# Changing an antibody Fv against a DUF3906 family protein

The surface this antibody covered on its target, a DUF3906 family protein, had three main parts: a loop carrying an isoleucine and a tryptophan, a stretch rich in glutamate, and the C-terminal strand with its tail.

Target sequence: MKFYKVTSEGIWTTIKVIAANSEYEAIGYFVMENQKEGNELEEISVQTMEPNEKIEWECIGFPVYKTVEEIYKKKESKSIPCIVVGLLEN

Starting Fv: VH: QVQLVQSGAEVKKPGASVKVSCKASGYTFTNYNMHWVRQAPGQGLEWMGYISPKTGKAKYNEKFKGKATMTSDTSASTAYMELSSLRSDDTAVYYCARGPRGGYGLGYWGQGTTVTVSS VL: DIVMTQSPSTLSASVGDRVTITCKASQSIKKYVAWYQQKPGKAPKLLISDASTLQSGVPSRFSGSGSGTEFTLTISSLQPDDFATYFCQQTKSSPLTFGQGTKLEIK

Co-folded model of the target and the binder:
């Protein structure tokens, strides 16, 4: 299992970090979940993310960062594939 | 703090061109599309299209194809919109705008650039 | 193109009133509507995204609701600062069309 950053570059840029067993599984899951929401998807790309890669989690007067694996470990369900987090976009 | 600062007002004659700039600061320029919206005097808002600074690709409202050209310069964190073959009905305020953090909409706006086309 | 039709075009109200503005889409846009406030000579300000998500710094007296084709913006207790023009916008698909606007005036 690895972490994948899947991006759709369209009128509204959509980025999700997905835990999956391959790039194809991550892309497939990304497309299926966005299709359920009726989101328009355009140019899709995927990158492997390192577990220790940091993401801005929240701002409480200053940025608070968490790693991808920290966010994943705190998930109630760890089924594969799953969305770990949506990144800041639009 | 996200900030969009547009170039100053322009007065043009019919048939001329104008290029409006929108300089962005306070965020990673390539992470967000830049939209353009116009407002004719006393009128509502019209969405014109957007540029992706990441890909350099623009998408246009069909109404403005051939009229507007949207570009960007990532090294200057600046988006541009050029209007060609100006007519009096191109007189309007032109805004650049960026989406909010999460969700669909236009959360950050430039101050607007007034383009006046008169003979 | 998806047509967004606002009603009313002009609304007269007093401070303290509950105000409702309606926007109808020509086809389903699910939750993908945004609401803006615009004062003379200024850029629009995003109040609500995705039908009901209140934007940061927007007073809690503003709320949005609706799904599909009919949407409302509500101001629960009108304040002097709220006299402005309000626009809806569908954000689902290109071109991202706006409603024609609702001017909210002091009675």
């Amino acid at each position: 299992m690895k972490f994948y950053k899947v991006t759709s570059e369209g009128i509204w840029t959509t980025i999700k970090v997905i835990a999956a067993n391959s790039e194809y599984e991550a892309i497939g899951y990304f497309v299926m979940e966005n299709q359920k929401e009726g989101n328009e998807l355009e140019e899709i790309s995927v990158q492997t993310m390192e577990p220790n890669e940091k993401i801005e989690w929240e701002c409480i007067g200053f940025p608070v960062y968490k790693t991808v694996e920290e966010i994943y470990k705190k998930k109630e369900s760890k089924s594969i594939p799953c969305i770990v987090v949506g990144l800041l976009e639009n | 703090q996200v900030q969009l600062v547009q170039s100053g007002a322009e007065v043009k004659k019919p048939g001329a061109s104008v290029k409006v700039s929108c300089k962005a600061s306070g965020y990673t320029f390539t992470n967000y599309n830049m939209h353009w919206v116009r407002q004719a005097p006393g009128q509502g808002l019209e969405w014109m299209g957007y540029i992706s600074p990441k890909t350099g690709k623009a998408k246009y409202n069909e109404k403005f194809k051939g009229k507007a050209t949207m570009t960007s310069d990532t090294s200057a964190s600046t988006a541009y919109m050029e209007l060609s073959s100006l007519r009096s009905d191109d007189t309007a305020v032109y805004y650049c705008a960026r989406g909010p953090r999460g969700g669909y909409g236009l959360g950050y706006w430039g101050q607007g650039t007034t383009v006046t086309v008169s003979s | 193109d998806i047509v967004m039709t606002q009603s009313p075009s002009t609304l007269s109200a007093s401070v303290g009133d509950r105000v409702t503005i309606t926007c109808k889409a020509s086809q389903s846009i699910k939750k993908y509507v945004a609401w803006y406030q615009q004062k003379p000579g200024k850029a629009p300000k995003l109040l609500i995204s995705d039908a009901s998500t209140l934007q940061s710094g927007v007073p809690s007296r503003f709320s949005g609701s609706g799904s599909g084709t009919e949407f409302t913006l509500t101001i629960s207790s009108l304040q002097p600062d709220d006299f402005a023009t309000y626009f809806c916008q569908q954000t689902k698909s290109s071109p991202l069309t706006f409603g024609q606007g609702t001017k909210l005036e002091i009675k």

Residues are numbered sequentially along each chain, not by an antibody scheme. At the start, aromatic and aliphatic side chains from both the heavy and light chains surrounded target I11 and W12, while heavy K54 and K59 formed salt bridges with target E9 and E42.

All structures and outcomes here were computed, and none was checked by experiment. Each candidate was built on, and compared with, the best design so far, called the baseline.

## Light K30Y and T91W

With light K30Y and T91W, the complex was predicted to form far less readily. Light T91 had rested against target W12 and hydrogen-bonded to it through its own backbone, while light K30 had only grazed target K36, E37 and G38. The candidate could not be placed reliably on the target, so crowding of target W12 by the new tryptophan was only a guess. The baseline stayed.

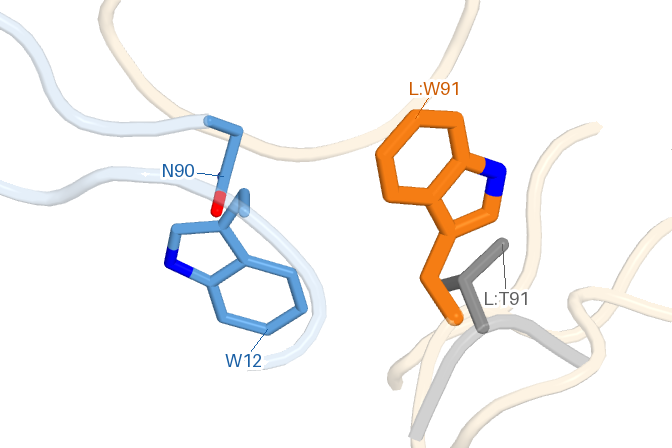
Light T91W is shown near target W12 and N90, with the old side chain gray, the new one orange and target residues blue. Each close-up shows one of several predicted models, with close polar atoms joined by dashes; the text follows the consensus of the predictions, so the two can differ.

## Heavy P53M, G99A and Y104K

Heavy P53M, G99A and Y104K appeared to improve predicted binding. In CDR-H3, heavy A99 packed against target W12 and N90, where glycine had only brushed the latter. Heavy K104 kept the tyrosine's contact with target W12 and added a hydrogen bond to target N39, a dual role that suits a hydrocarbon chain ending in an amine. Heavy position 53 had no lasting contact before or after. Elsewhere, light K31 and K92 gained salt bridges to target E37 and E40. All three changes entered the baseline, sharing the credit.

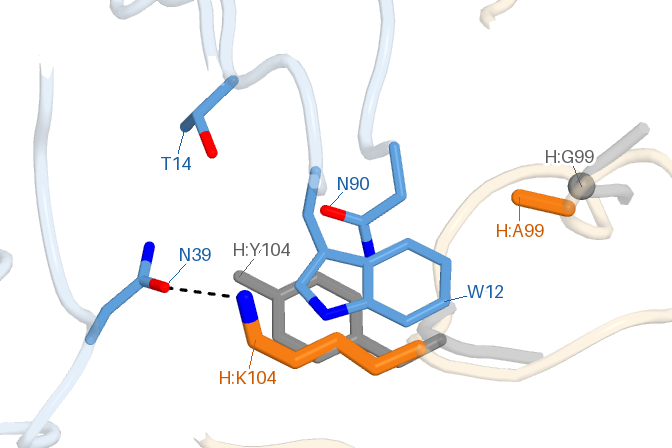
Heavy Y104K and G99A are shown with target W12, N39 and N90.

## Heavy A99G, G103S and K104Y

Heavy A99G, G103S and K104Y made the Fv bind worse in the model. Heavy G99 traded its packing for a backbone hydrogen bond with target N90, heavy S103 lost the glycine's bonds to target E89 and N90, and heavy Y104 lay against target W12 and L88 without bonding to target N39. Any of these losses could have mattered, and the candidate was dropped.

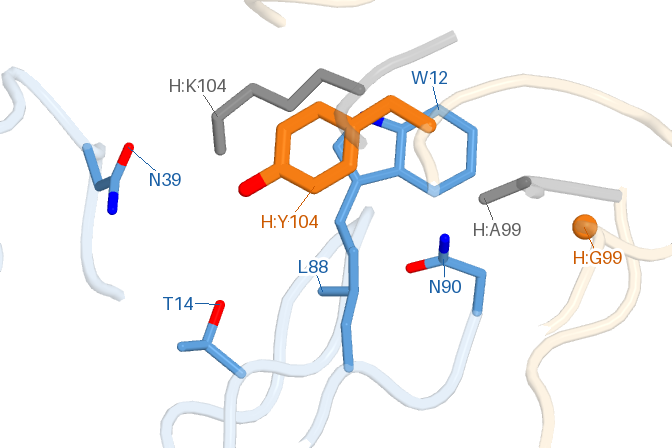
Heavy K104Y and A99G are shown with target W12, N39, L88 and N90.

## Heavy A99E and P100N

For the heavy A99E and P100N variant, computed binding strength stayed about level. The glutamate kept contact with target W12, left target N90 and hydrogen-bonded to target T13, while heavy position 100 remained peripheral. Heavy Y32 and H35 lost some packing, perhaps offsetting the new bonds. Neither change was kept.

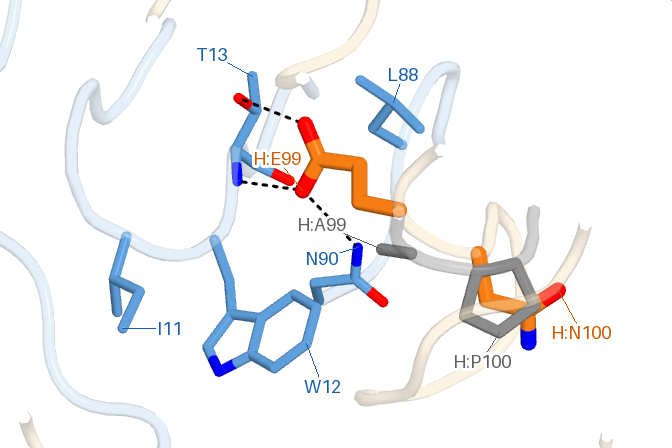
Heavy A99E and P100N are shown with target W12, T13, L88 and N90.

## Heavy N31M and light K92Y

The bottom line on heavy N31M and light K92Y was little difference in predicted binding. In CDR-H1, methionine settled against target L87 and L88, where asparagine had hardly made contact. In CDR-L3, tyrosine gave up the lysine's salt bridge to target E40. Gain and loss may have cancelled, and the baseline stood.

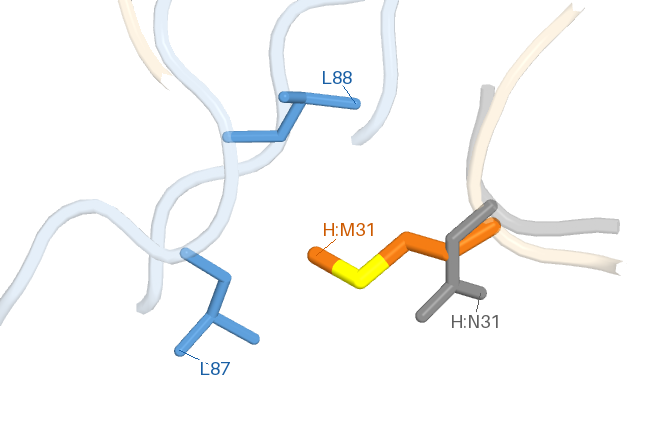
Heavy N31M is shown with target L87 and L88.

## Heavy T28S and G102Y

Once the Fv carried heavy T28S and G102Y, its complex was expected to form more readily. Heavy G102 had only skimmed target E89, whereas the tyrosine packed against target L87 and E89 and hydrogen-bonded to the backbone of target G86. A ring tipped with a hydroxyl suits a strand offering both nonpolar surface and polar backbone. Heavy R101 also gained bonds to the backbone of target E56 and L87. Heavy position 28 had no stable contact either way, making the tyrosine the likelier cause, though it was not isolated. Both changes were carried forward.

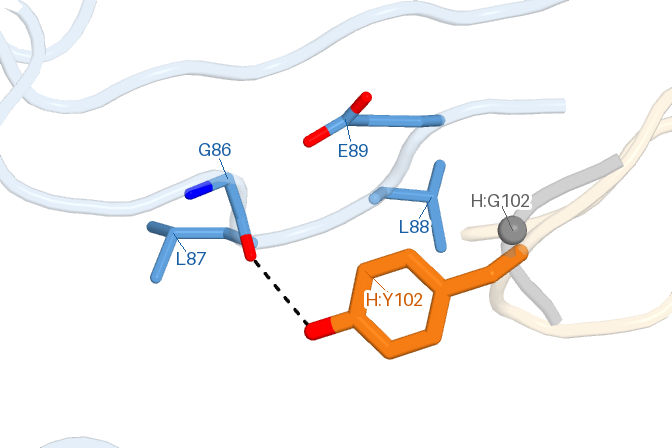
Heavy G102Y is shown with target G86, L87, L88 and E89.

## Heavy G103L and K104I

Heavy G103L and K104I appeared to impair modelled binding. Heavy L103 preserved the backbone bond with target E89. Heavy I104 still lay against target W12 and N90, but lost the lysine's hydrogen bonds to target N39 and the target N90 backbone, suggesting that packing alone was insufficient. The baseline was retained.

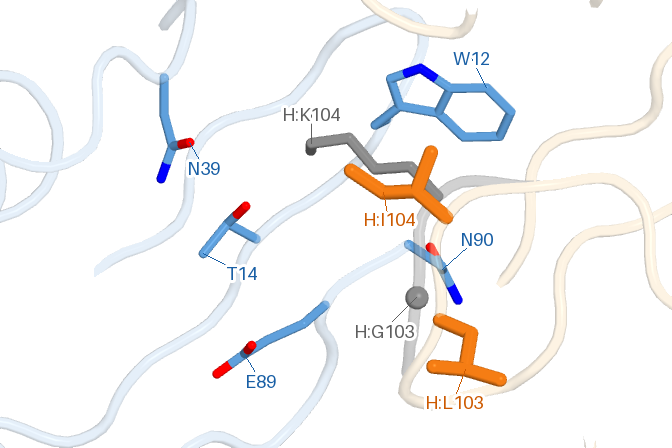
Heavy K104I and G103L are shown with target W12, N39, E89 and N90.

## Heavy Y102G and K104Y, light K30S

Heavy Y102G and K104Y with light K30S made predicted binding far worse. Heavy G102 lost the tyrosine's hold on the C-terminal strand, heavy Y104 exchanged the lysine's hydrogen bonds for one to target T14, and light S30 no longer packed against target G38. The damage could not be apportioned, and nothing was kept.

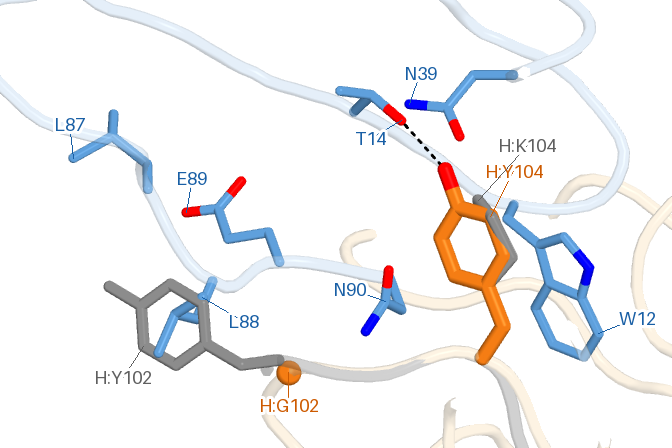
Heavy K104Y and Y102G are shown with target W12, T14, N39, L87 and E89.

## Heavy R101K and Y102G

For the heavy R101K and Y102G variant, expected binding strength shrank. Lysine conserved the charge but lost the arginine's bonds to the backbone of target E56, L87 and E89. Glycine again gave up the tyrosine's contacts with target G86 and L87. A looser grip on the strand probably explained the result, and the baseline stayed.

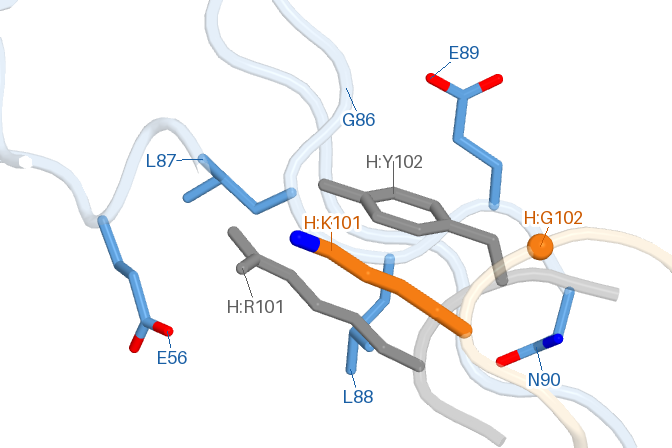
Heavy R101K and Y102G are shown with target E56, G86, L87 and E89.

## Heavy K104T

The verdict on heavy K104T was much poorer predicted binding. Threonine still touched target W12 but lost the hydrogen bonds to target N39 and N90, along with the packing against the latter. This lone change, which was discarded, showed that the lysine itself mattered.

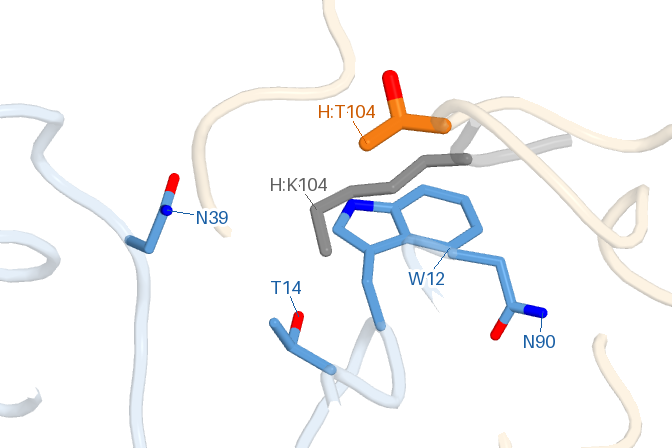
Heavy K104T is shown with target W12, N39 and N90.

## Heavy K104V

With heavy K104V, the complex was predicted to form far less readily. Valine kept the packing against both target W12 and N90, yet made neither hydrogen bond. This pointed to the lysine's reach and charged tip as the missing features. The baseline kept its lysine.

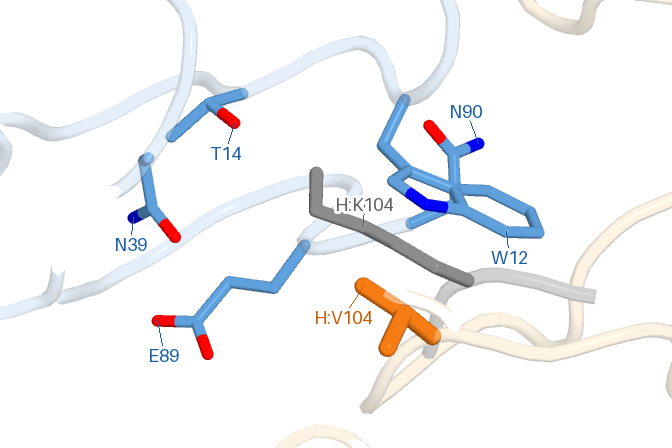
Heavy K104V is shown with target W12, N39 and N90.

## Heavy N31G and R101N, light T91A

Heavy N31G and R101N with light T91A appeared to have little effect on computed binding. Heavy position 31 stayed marginal, and light A91 reproduced the threonine's contacts with target W12. Heavy N101 lost the bonds to target E56 and L87, but kept the backbone bond with target E89 and leaned on target L88. The arginine therefore seemed replaceable in this combination, though the candidate was not adopted.

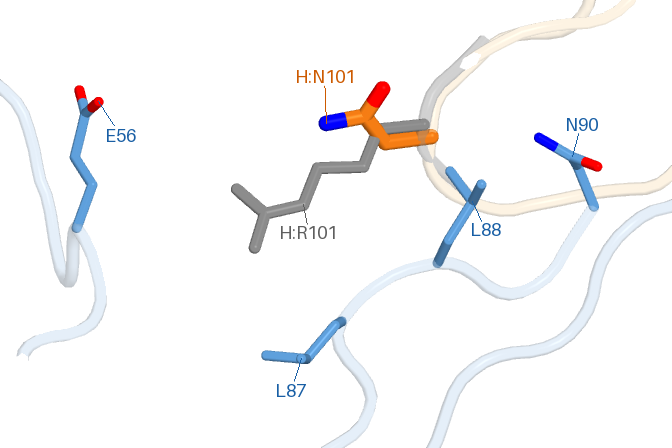
Heavy R101N is shown with target E56, L87 and L88.

## Light K30Y

Light K30Y made the Fv bind better in the model and joined the baseline. In CDR-L1, the lysine had packed only against target G38. The tyrosine covered target E37 too, as did light Y32. In hindsight, suspicion for the first candidate's result fell on light T91W, although the baseline had changed since then.

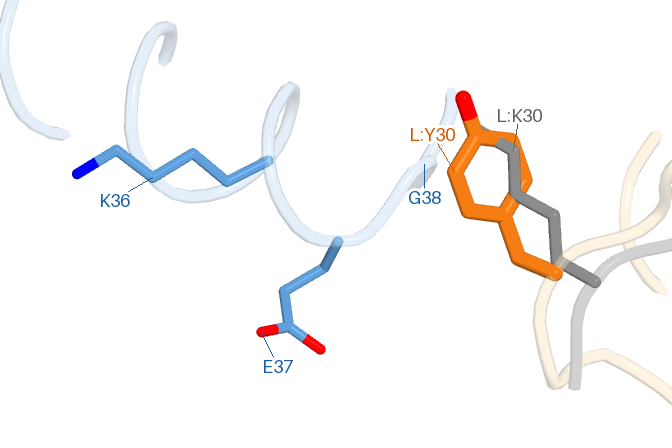
Light K30Y is shown with target K36, E37 and G38.

## Heavy G103H and K104H, light S93H

For the variant with heavy G103H and K104H and light S93H, predicted binding weakened. Heavy H103 kept the backbone bond with target E89, while heavy H104 packed without the lysine's hydrogen bonds. Light H93 gained a bond to target E40, but light K92 lost its salt bridge there. Losing heavy K104 was a plausible cause, and the candidate was set aside.

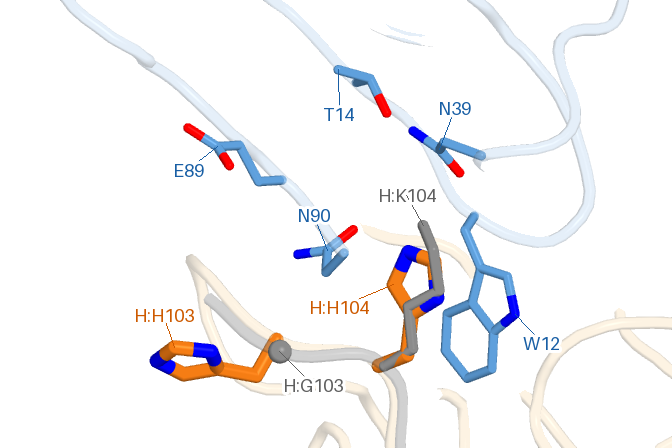
Heavy K104H and G103H are shown with target W12, N39, E89 and N90.

## Light Y30G

The upshot of light Y30G was roughly unchanged predicted binding, so the tyrosine stayed. Glycine lost the packing against target E37 and G38, while light K92 gained a bond to the target G38 backbone. The ring's contacts thus did not fully explain its earlier benefit. Perhaps the new bond compensated, or perhaps what had helped was removing a positive charge near target K36.

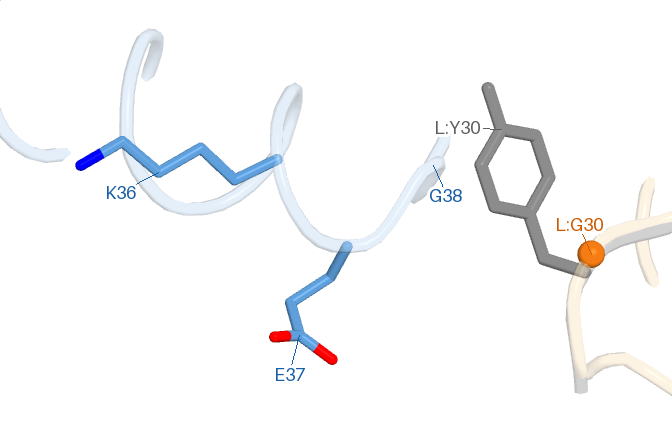
Light Y30G is shown with target K36, E37 and G38.

## Heavy K104R

With heavy K104R, the complex was expected to form less readily. Arginine retained the charge and the contact with target W12, but not the bonds to target N39 and N90, and heavy A99 came away from target W12. The broad guanidinium group presumably fitted less well than a compact amine. The change was not kept.

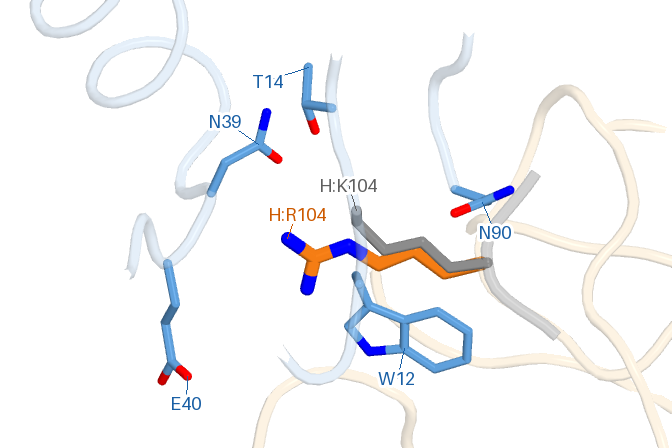
Heavy K104R is shown with target W12, N39, E40 and N90.

## The resulting design

The overall best design combined heavy T28S, P53M, G99A, G102Y and Y104K with light K30Y. It was predicted to bind far better than the start, with a confidently modelled interface.

Final Fv: VH: QVQLVQSGAEVKKPGASVKVSCKASGYSFTNYNMHWVRQAPGQGLEWMGYISMKTGKAKYNEKFKGKATMTSDTSASTAYMELSSLRSDDTAVYYCARAPRYGKGLGYWGQGTTVTVSS VL: DIVMTQSPSTLSASVGDRVTITCKASQSIYKYVAWYQQKPGKAPKLLISDASTLQSGVPSRFSGSGSGTEFTLTISSLQPDDFATYFCQQTKSSPLTFGQGTKLEIK

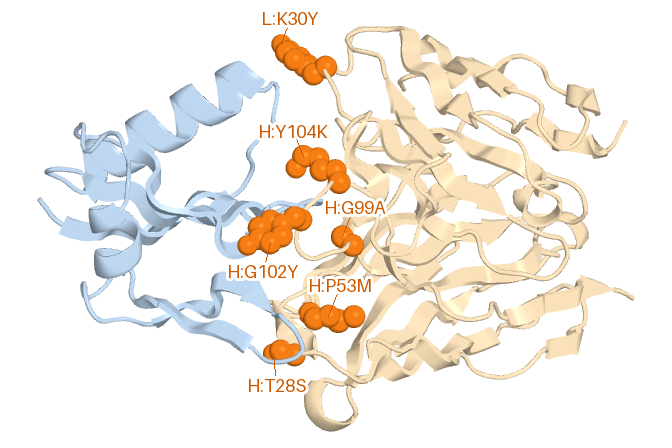
The whole final complex is shown with the target pale blue, the binder pale orange and side chains that differ from the start as orange spheres.

## What this target wants from a binder

The predictions most clearly favored lysine at heavy 104, lying against target W12 while hydrogen-bonding to target N39 and N90. They also favored tyrosine at heavy 102 along the C-terminal strand, although it was never changed alone, and the best design paired its CDR-H3 backbone with target E89. Heavy W47, Y50 and A99 and light L96 supplied packing around target I11 and W12, with lysines meeting the surrounding glutamates. At light 30, tyrosine was preferred to lysine, though glycine did about as well as tyrosine.

The predictions argued against replacing heavy K104, even with arginine, and against returning heavy 102 to glycine. More tentatively, they favored a small side chain such as threonine or alanine at light 91, avoiding a bulky ring beside target W12.